The target is a DUF3127 domain-containing protein from Bacteroidota.

Target sequence: MQLTAKLVQLLPLQTGQGKNGPWKKQDIVVETEGQYPKKVCISIWGDKADEKVLQVGNTLKIDFDVESREYNGRWYTDVKAWKVEAAGGTTFDHDAPPFTDEGPIDSENDLPF

Starting binder sequence: SRYRERAEEILERYFNNFFDFFDFFRERARRRGRSGLTREDKEDIIEDIADMAEEAARENGIPPEIMRRAAKEMLRRMLGLD

Structure prediction before any mutation:
């Protein structure tokens, strides 16, 4: 699925160093376009977004998945981005580097969820 | 107990996060040429989440052992390990 929306809030970056390697999660709140704007909270795991484009006020083009899971008779909906880029924004000439997840994502602030 | 019920209420708020956590490491393993997570990988991830749940328990006034046990029970059920 794809959405064009304005970034209105960056939630706190969550990071950690697990036994299976480093991890990070950046939740964002975006506001949809149109007559009745809606706020959507979207989760970004690892390096699915160019961090340079995650500035409040930017309009983003977001490719995402929506999935719901049932637990104890309730359904929990998850919105997870797999690509985030500036919409109609910066022209940037660089190769699309294949980047591994092995980056040193060691947080000075080891916060749980 | 009241603490156990409270712990479960808190952990349910993070239900999708637990799945996403496993999905993240599963995807990383596959990109590195592995078929997926081994049983040992899953147990290590369960322990990492349990550690975070234990720390969260202190912030919520819940005995850490109760939160830890509830988290591990939920995670094992999700993964079909028990």
């Amino acid at each position: 699925m794809q959405l064009t929306a304005k970034l209105v809030q960056l939630l706190p970056l969550q990071t950690g160093q697990g036994k299976n390697g480093p991890w990070k999660k950046q939740d964002i709140v975006v506001e949809t376009e149109g007559q009745y704007p809606k706020k959507v909270c979207i989760s970004i795991w690892g390096d699915k977004a160019d961090e340079k484009v995650l500035q409040v006020g930017n309009t983003l083009k977001i490719d995402f998945d929506v999935e719901s899971r049932e637990y104890n008779g309730r359904w929990y909906t998850d919105v997870k981005a797999w690509k985030v880029e500036a919409a109609g924004g910066t022209t940037f000439d660089h190769d699309a580097p294949p980047f591994t997840d092995e980056g040193p994502i060691d947080s000075e602030n080891d916060l749980p969820f | 107990s009241r603490y156990r019920e409270r712990a479960e209420e808190i952990l349910e708020r993070y239900f999708n996060n637990f799945f996403d956590f496993f999905d993240f490491f599963r995807e990383r393993a596959r990109r590195r040429g592995r078929s997926g997570l081994t049983r040992e990988d899953k147990e290590d991830i369960i322990e990492d989440i349990a550690d975070m749940a234990e720390e969260a328990a202190r912030e919520n006034g819940i005995p850490p052992e109760i939160m830890r046990r509830a988290a591990k029970e939920m995670l094992r059920r999700m993964l079909g390990l028990d």

All structures and outcomes described here come from computation, and none has been measured in the laboratory.

The first mutant carries N17F in the binder's first helix, where the asparagine hydrogen-bonds to the target's K25 and touches its F113. The swap is predicted to strengthen binding. F17 lies against the target's W23, K25 and W45, while binder N16 loses its contacts with target Y76. A phenyl ring probably suits these tryptophans and the aliphatic stem of the lysine better than a small amide does. This mutant becomes the template, the design on which further swaps are made.

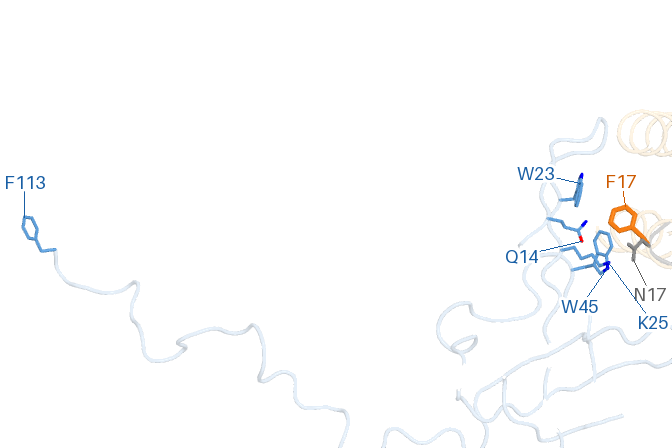
N17F beside target W23, K25 and W45, with the old side chain in gray, the new one in orange and target residues in blue. These views use one predicted model apiece and draw its polar contacts as dashes; the text goes by what most predictions agree on, which may be fewer bonds.

E12S+D48H changes a helix 1 glutamate that touches target Y71 and hydrogen-bonds to N72, and a helix 2 aspartate that meets target G18 and the K19 backbone. Predicted affinity is about the same, so the template stays. S12 keeps only Y71, while H48 keeps G18 and trades K19 for packing and a hydrogen bond with target W23. Gains and losses may cancel.

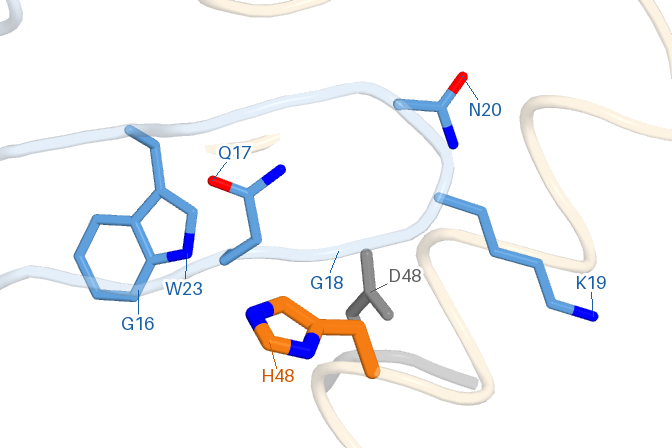
D48H with target G18, K19, N20 and W23.

I45L alters a helix 2 side chain resting on N20, in a target loop. The mutant comes out level in the prediction and is not kept. Leucine touches the same asparagine, suggesting that this contact is indifferent to where the side chain branches.

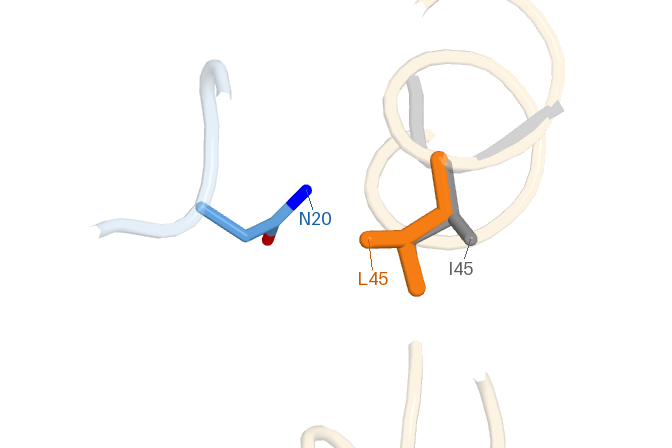
I45L near target N20, with the old binder superimposed on the new pose.

M52Q replaces a helix 2 methionine that leans on the target's W23. This mutant is expected to be a weaker binder, and M52 stays. Glutamine finds no lasting contact with the target. Although similar in length, its polar amide is probably a poorer partner for the indole ring than methionine's thioether.

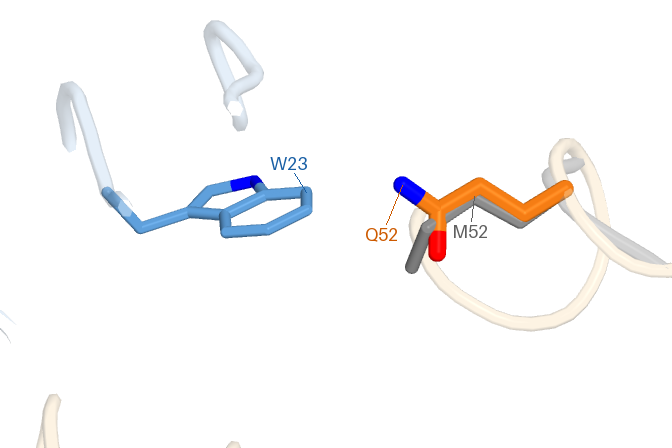
M52Q beside target W23, with the old binder overlaid on the new pose.

E27D shortens a helix 1 glutamate that forms a salt bridge with target K48. Predicted binding hardly moves, and the template is unchanged. The aspartate makes no steady contact, so the bridge seems to contribute little, as is common for ion pairs that compete with water.

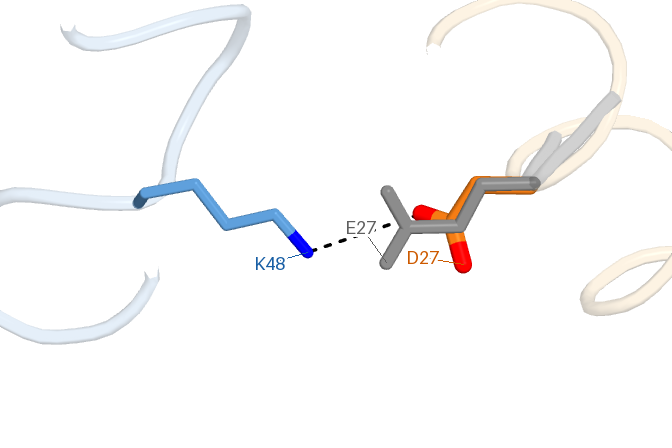
E27D and the target's K48.

In E12Y+R31N, the glutamate touching target Y71 and N72 changes along with a helix 1 arginine that pairs with target D47 but sits near the positive K48. The mutant is expected to bind about as well as the template and is set aside. Y12 reproduces the glutamate's contacts, while N31 disengages. Removing the arginine takes away both an attraction and a repulsion, which may offset each other.

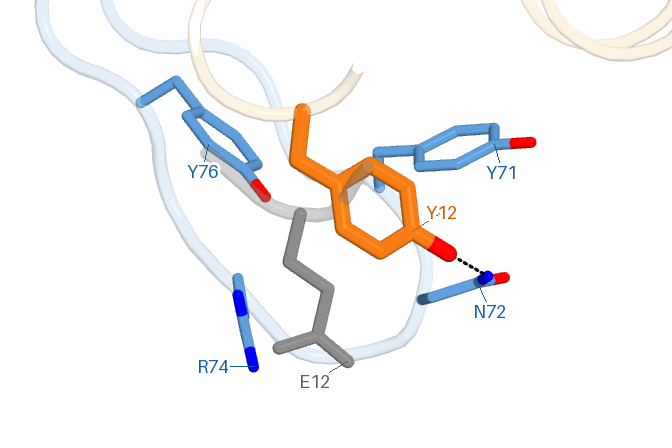
E12Y among target Y71, N72, R74 and Y76.

F17Y+R28E modifies the ring lying on target W23, K25 and W45, and reverses the charge of a helix 1 arginine that hydrogen-bonds to the target backbone at N20 and P22. The prediction is roughly a tie, and neither swap is adopted. Y17 retains K25 and W45 and hydrogen-bonds to target Q14, but both it and binder M52 leave W23, and E28 has no steady partner. New hydrogen bonds from binder N16 and D20 may help compensate.

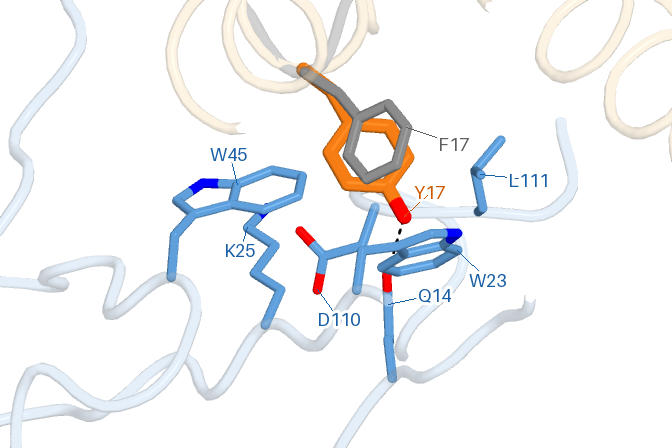
F17Y with target Q14, W23, K25 and W45.

R31H changes only the arginine beside the target's D47 and K48. Affinity is predicted to stay much the same, so R31 remains. Like asparagine before it, histidine makes no stable contact, which supports the view that this position adds little on balance.

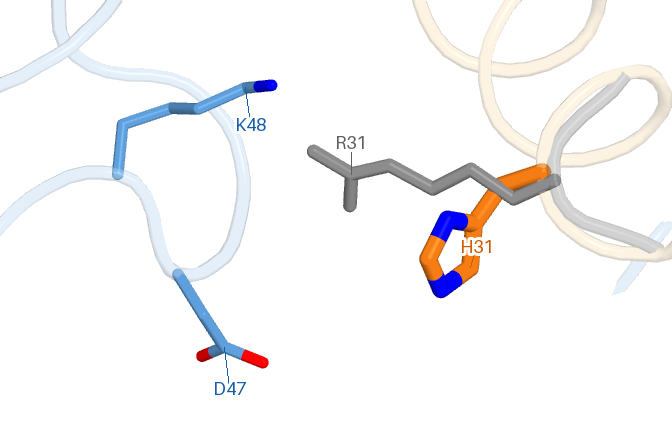
R31H near target D47 and K48.

F15H+D20W makes two swaps in helix 1. F15 rests on the target's R69, Y71 and Y76, while D20 lies against its W45 and forms salt bridges with its R69 and K80. The mutant comes out far behind in the prediction and is dropped. The binder shifts: H15 keeps only Y76, W20 sits on target W23, K24 and K25, and binder F17 and F21 both lose W45. Putting a bulky ring in place of a small, charge-paired side chain is a plausible cause, but the effects of the two swaps cannot be separated.

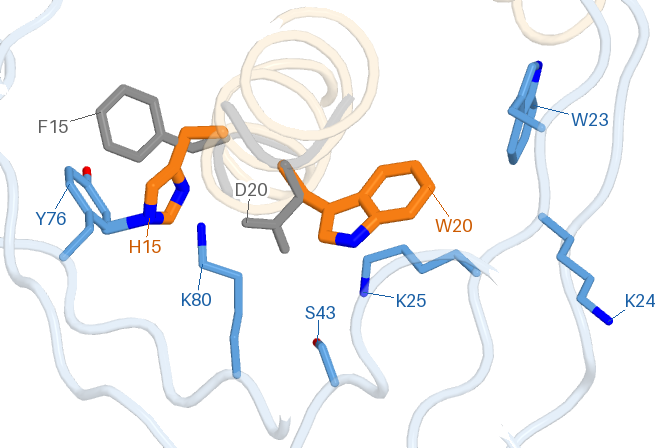
F15H+D20W with target W23, K24, K25, Y76 and K80, the old binder superimposed on the new pose.

F21M+D44N replaces a helix 1 ring that contacts target W23 and W45, and a helix 2 aspartate that lies along target K19. Predicted affinity is higher, and this mutant becomes the template. M21 still touches both tryptophans, while N44 keeps K19 and adds a hydrogen bond to target N20. Binder D20 also gains a hydrogen bond to W45, although I45 parts from N20. A flexible methionine may fit the tryptophans more easily, or the amide may hold the loop better; neither swap can be credited alone.

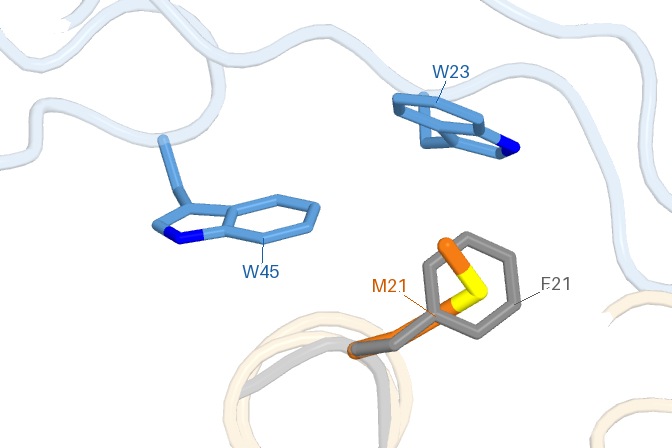
F21M against target W23 and W45.

D41E lengthens a helix 2 residue whose backbone hydrogen-bonds to target N20. No real change in affinity is predicted, and D41 stays. Glutamate keeps that bond and adds some packing on N20, while binder R28 loses its bond to the backbone of target P22. A main-chain interaction presumably depends little on the side chain.

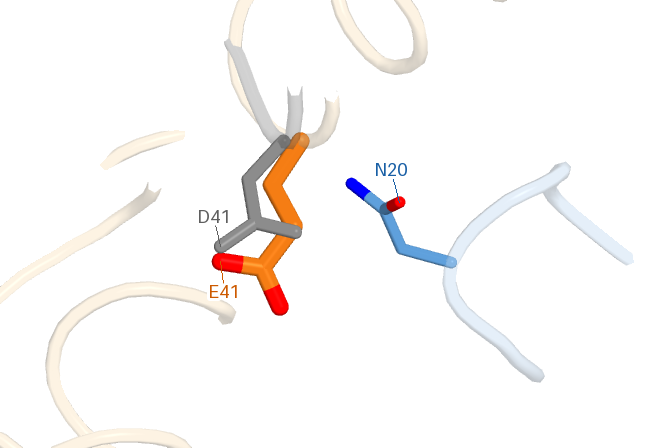
D41E next to target N20.

F19W enlarges a helix 1 ring that lies against the target's R69. It comes out even with the template in the prediction and is not carried forward. Tryptophan rests on the same arginine and reaches nothing new, so the smaller ring appears sufficient.

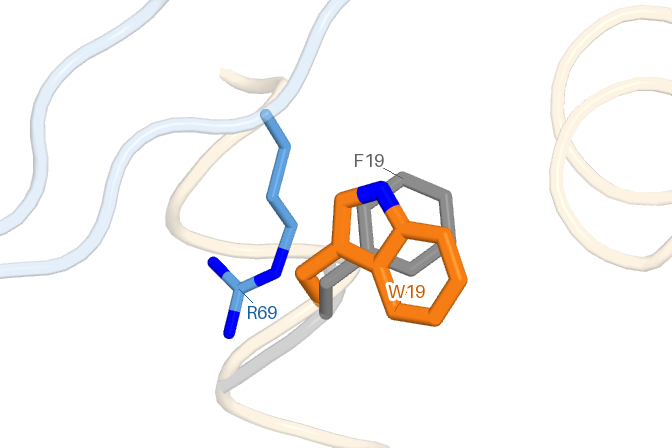
F19W alongside target R69.

F25Y adds a hydroxyl to a helix 1 ring that touches target N20, G21 and W23. Expected affinity is similar, leaving the template as it is. The tyrosine stays on N20 and G21 and hydrogen-bonds to the G21 backbone but gives up W23, apparently an even exchange.

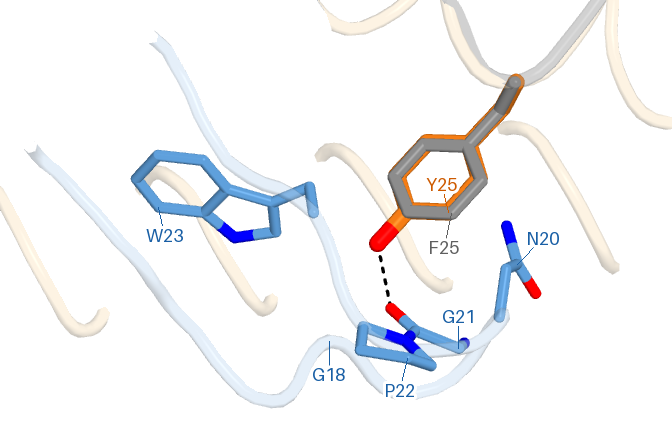
F25Y with target N20, G21, P22 and W23.

F24S+D41A changes a helix 1 phenylalanine that covers target W23, W45 and G46, together with the aspartate whose backbone bonds to target N20. The pair is expected to reduce affinity and is rejected. The pose shifts and S24 only grazes W45, whereas A41 preserves the backbone bond. Lost packing over the tryptophans is the likelier cause, though F24S is not tested alone.

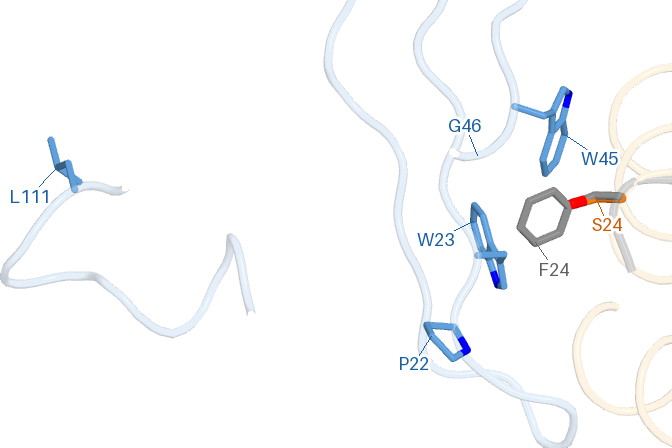
F24S near target W23, W45 and G46.

R32K exchanges one basic residue for another at a helix 1 position with no steady target contact. Predicted binding is essentially unaltered, and R32 is retained. Lysine does not engage the target either, which would explain the indifference.

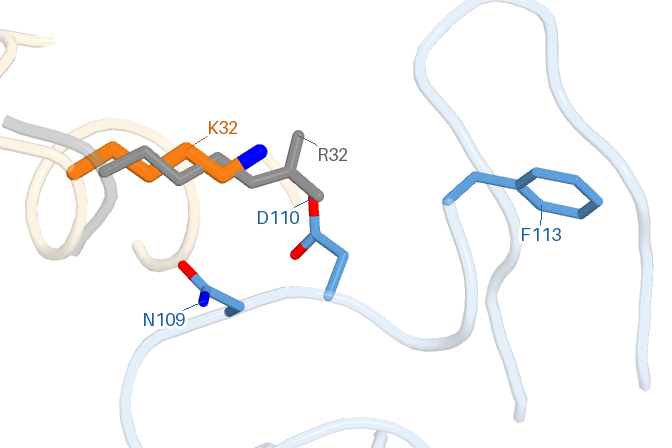
R32K with target N109, D110 and F113.

F17N restores the starting residue in place of the ring on target W23, K25 and W45. Predicted affinity is lower, so F17 stays. The asparagine touches and hydrogen-bonds to K25 but reaches neither tryptophan, and binder N44 and E47 lose contacts with target N20 and K19, respectively. This mirrors the first mutant and suggests that a ring at 17 still matters with M21 and N44 present.

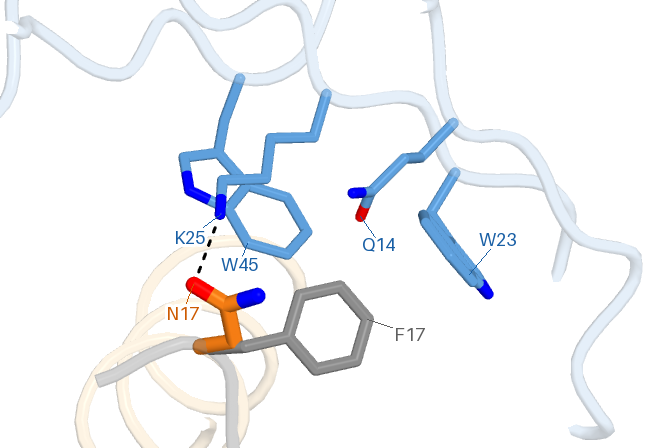
F17N beside target Q14, W23, K25 and W45.

R77K+L79A falls in helix 3, where R77 lies against and hydrogen-bonds to target Y71, and L79 has no stable target contact. The mutant is neither ahead nor behind in the prediction and is not adopted. Neither new residue engages the target. The arginine's hold on Y71 seems dispensable, perhaps because other binder residues also cover that tyrosine.

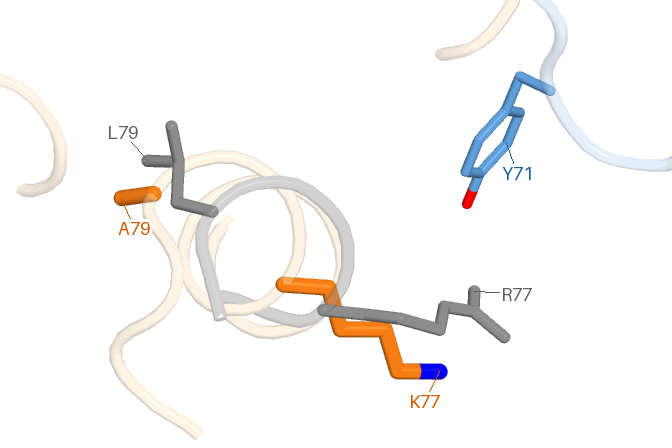
R77K+L79A and the target's Y71.

F15I puts a branched aliphatic residue in place of the ring on target R69, Y71 and Y76. It is predicted to bind about equally well, and the template stands. Isoleucine keeps both tyrosines and loses R69, so nonpolar bulk may be enough here without aromaticity.

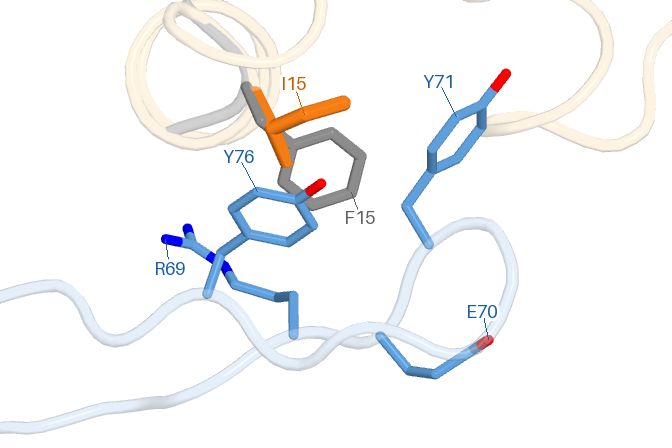
F15I among target R69, Y71 and Y76.

The best design overall is N17F+F21M+D44N. It is expected to be a much stronger binder than the starting design, and its interface is modelled with confidence.

Final binder sequence: SRYRERAEEILERYFNFFFDMFDFFRERARRRGRSGLTREDKENIIEDIADMAEEAARENGIPPEIMRRAAKEMLRRMLGLD

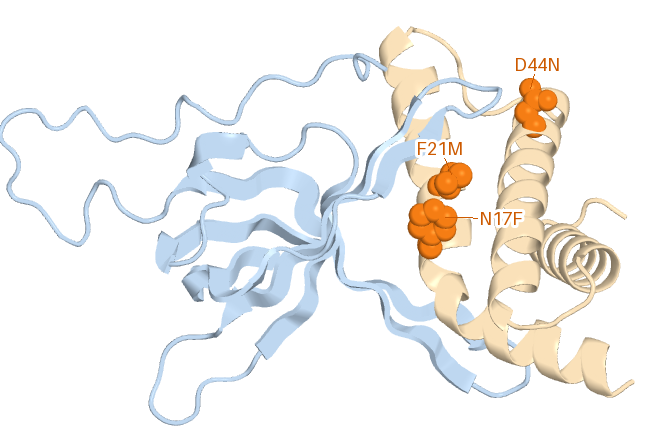
The whole final complex, with the target in pale blue, the binder in pale orange and the side chains changed by N17F+F21M+D44N as orange spheres.

Above all, the predictions favor nonpolar cover for the target's W23 and W45, supplied by binder positions 17, 21 and 24, with F25 and M52 adding to W23. Position 17 does best with an aromatic ring: phenylalanine is preferred to asparagine, and tyrosine appears tolerated. Methionine serves at 21, phenylalanine is worth keeping at 24, and methionine is preferred to glutamine at 52.

Around that patch, the favored design has a hydrophobic residue at binder position 15 against target Y71 and Y76, and aspartates at 20 and 23 facing the basic surface formed by target K80 and R69. Helix 2 follows the target loop from G18 to N20, where binder N44 offers a hydrogen bond, although its predicted benefit is seen only together with M21. Binder positions 12, 19, 25, 27, 28, 31, 32, 41, 45, 48, 77 and 79 each accept at least one swap, some only tested in pairs, with little predicted effect.

The predictions argue against small or polar replacements such as asparagine at 17, serine at 24 and glutamine at 52, with the evidence at 24 coming from a double mutant. They argue most strongly against combining a bulky residue at 20 with histidine at 15.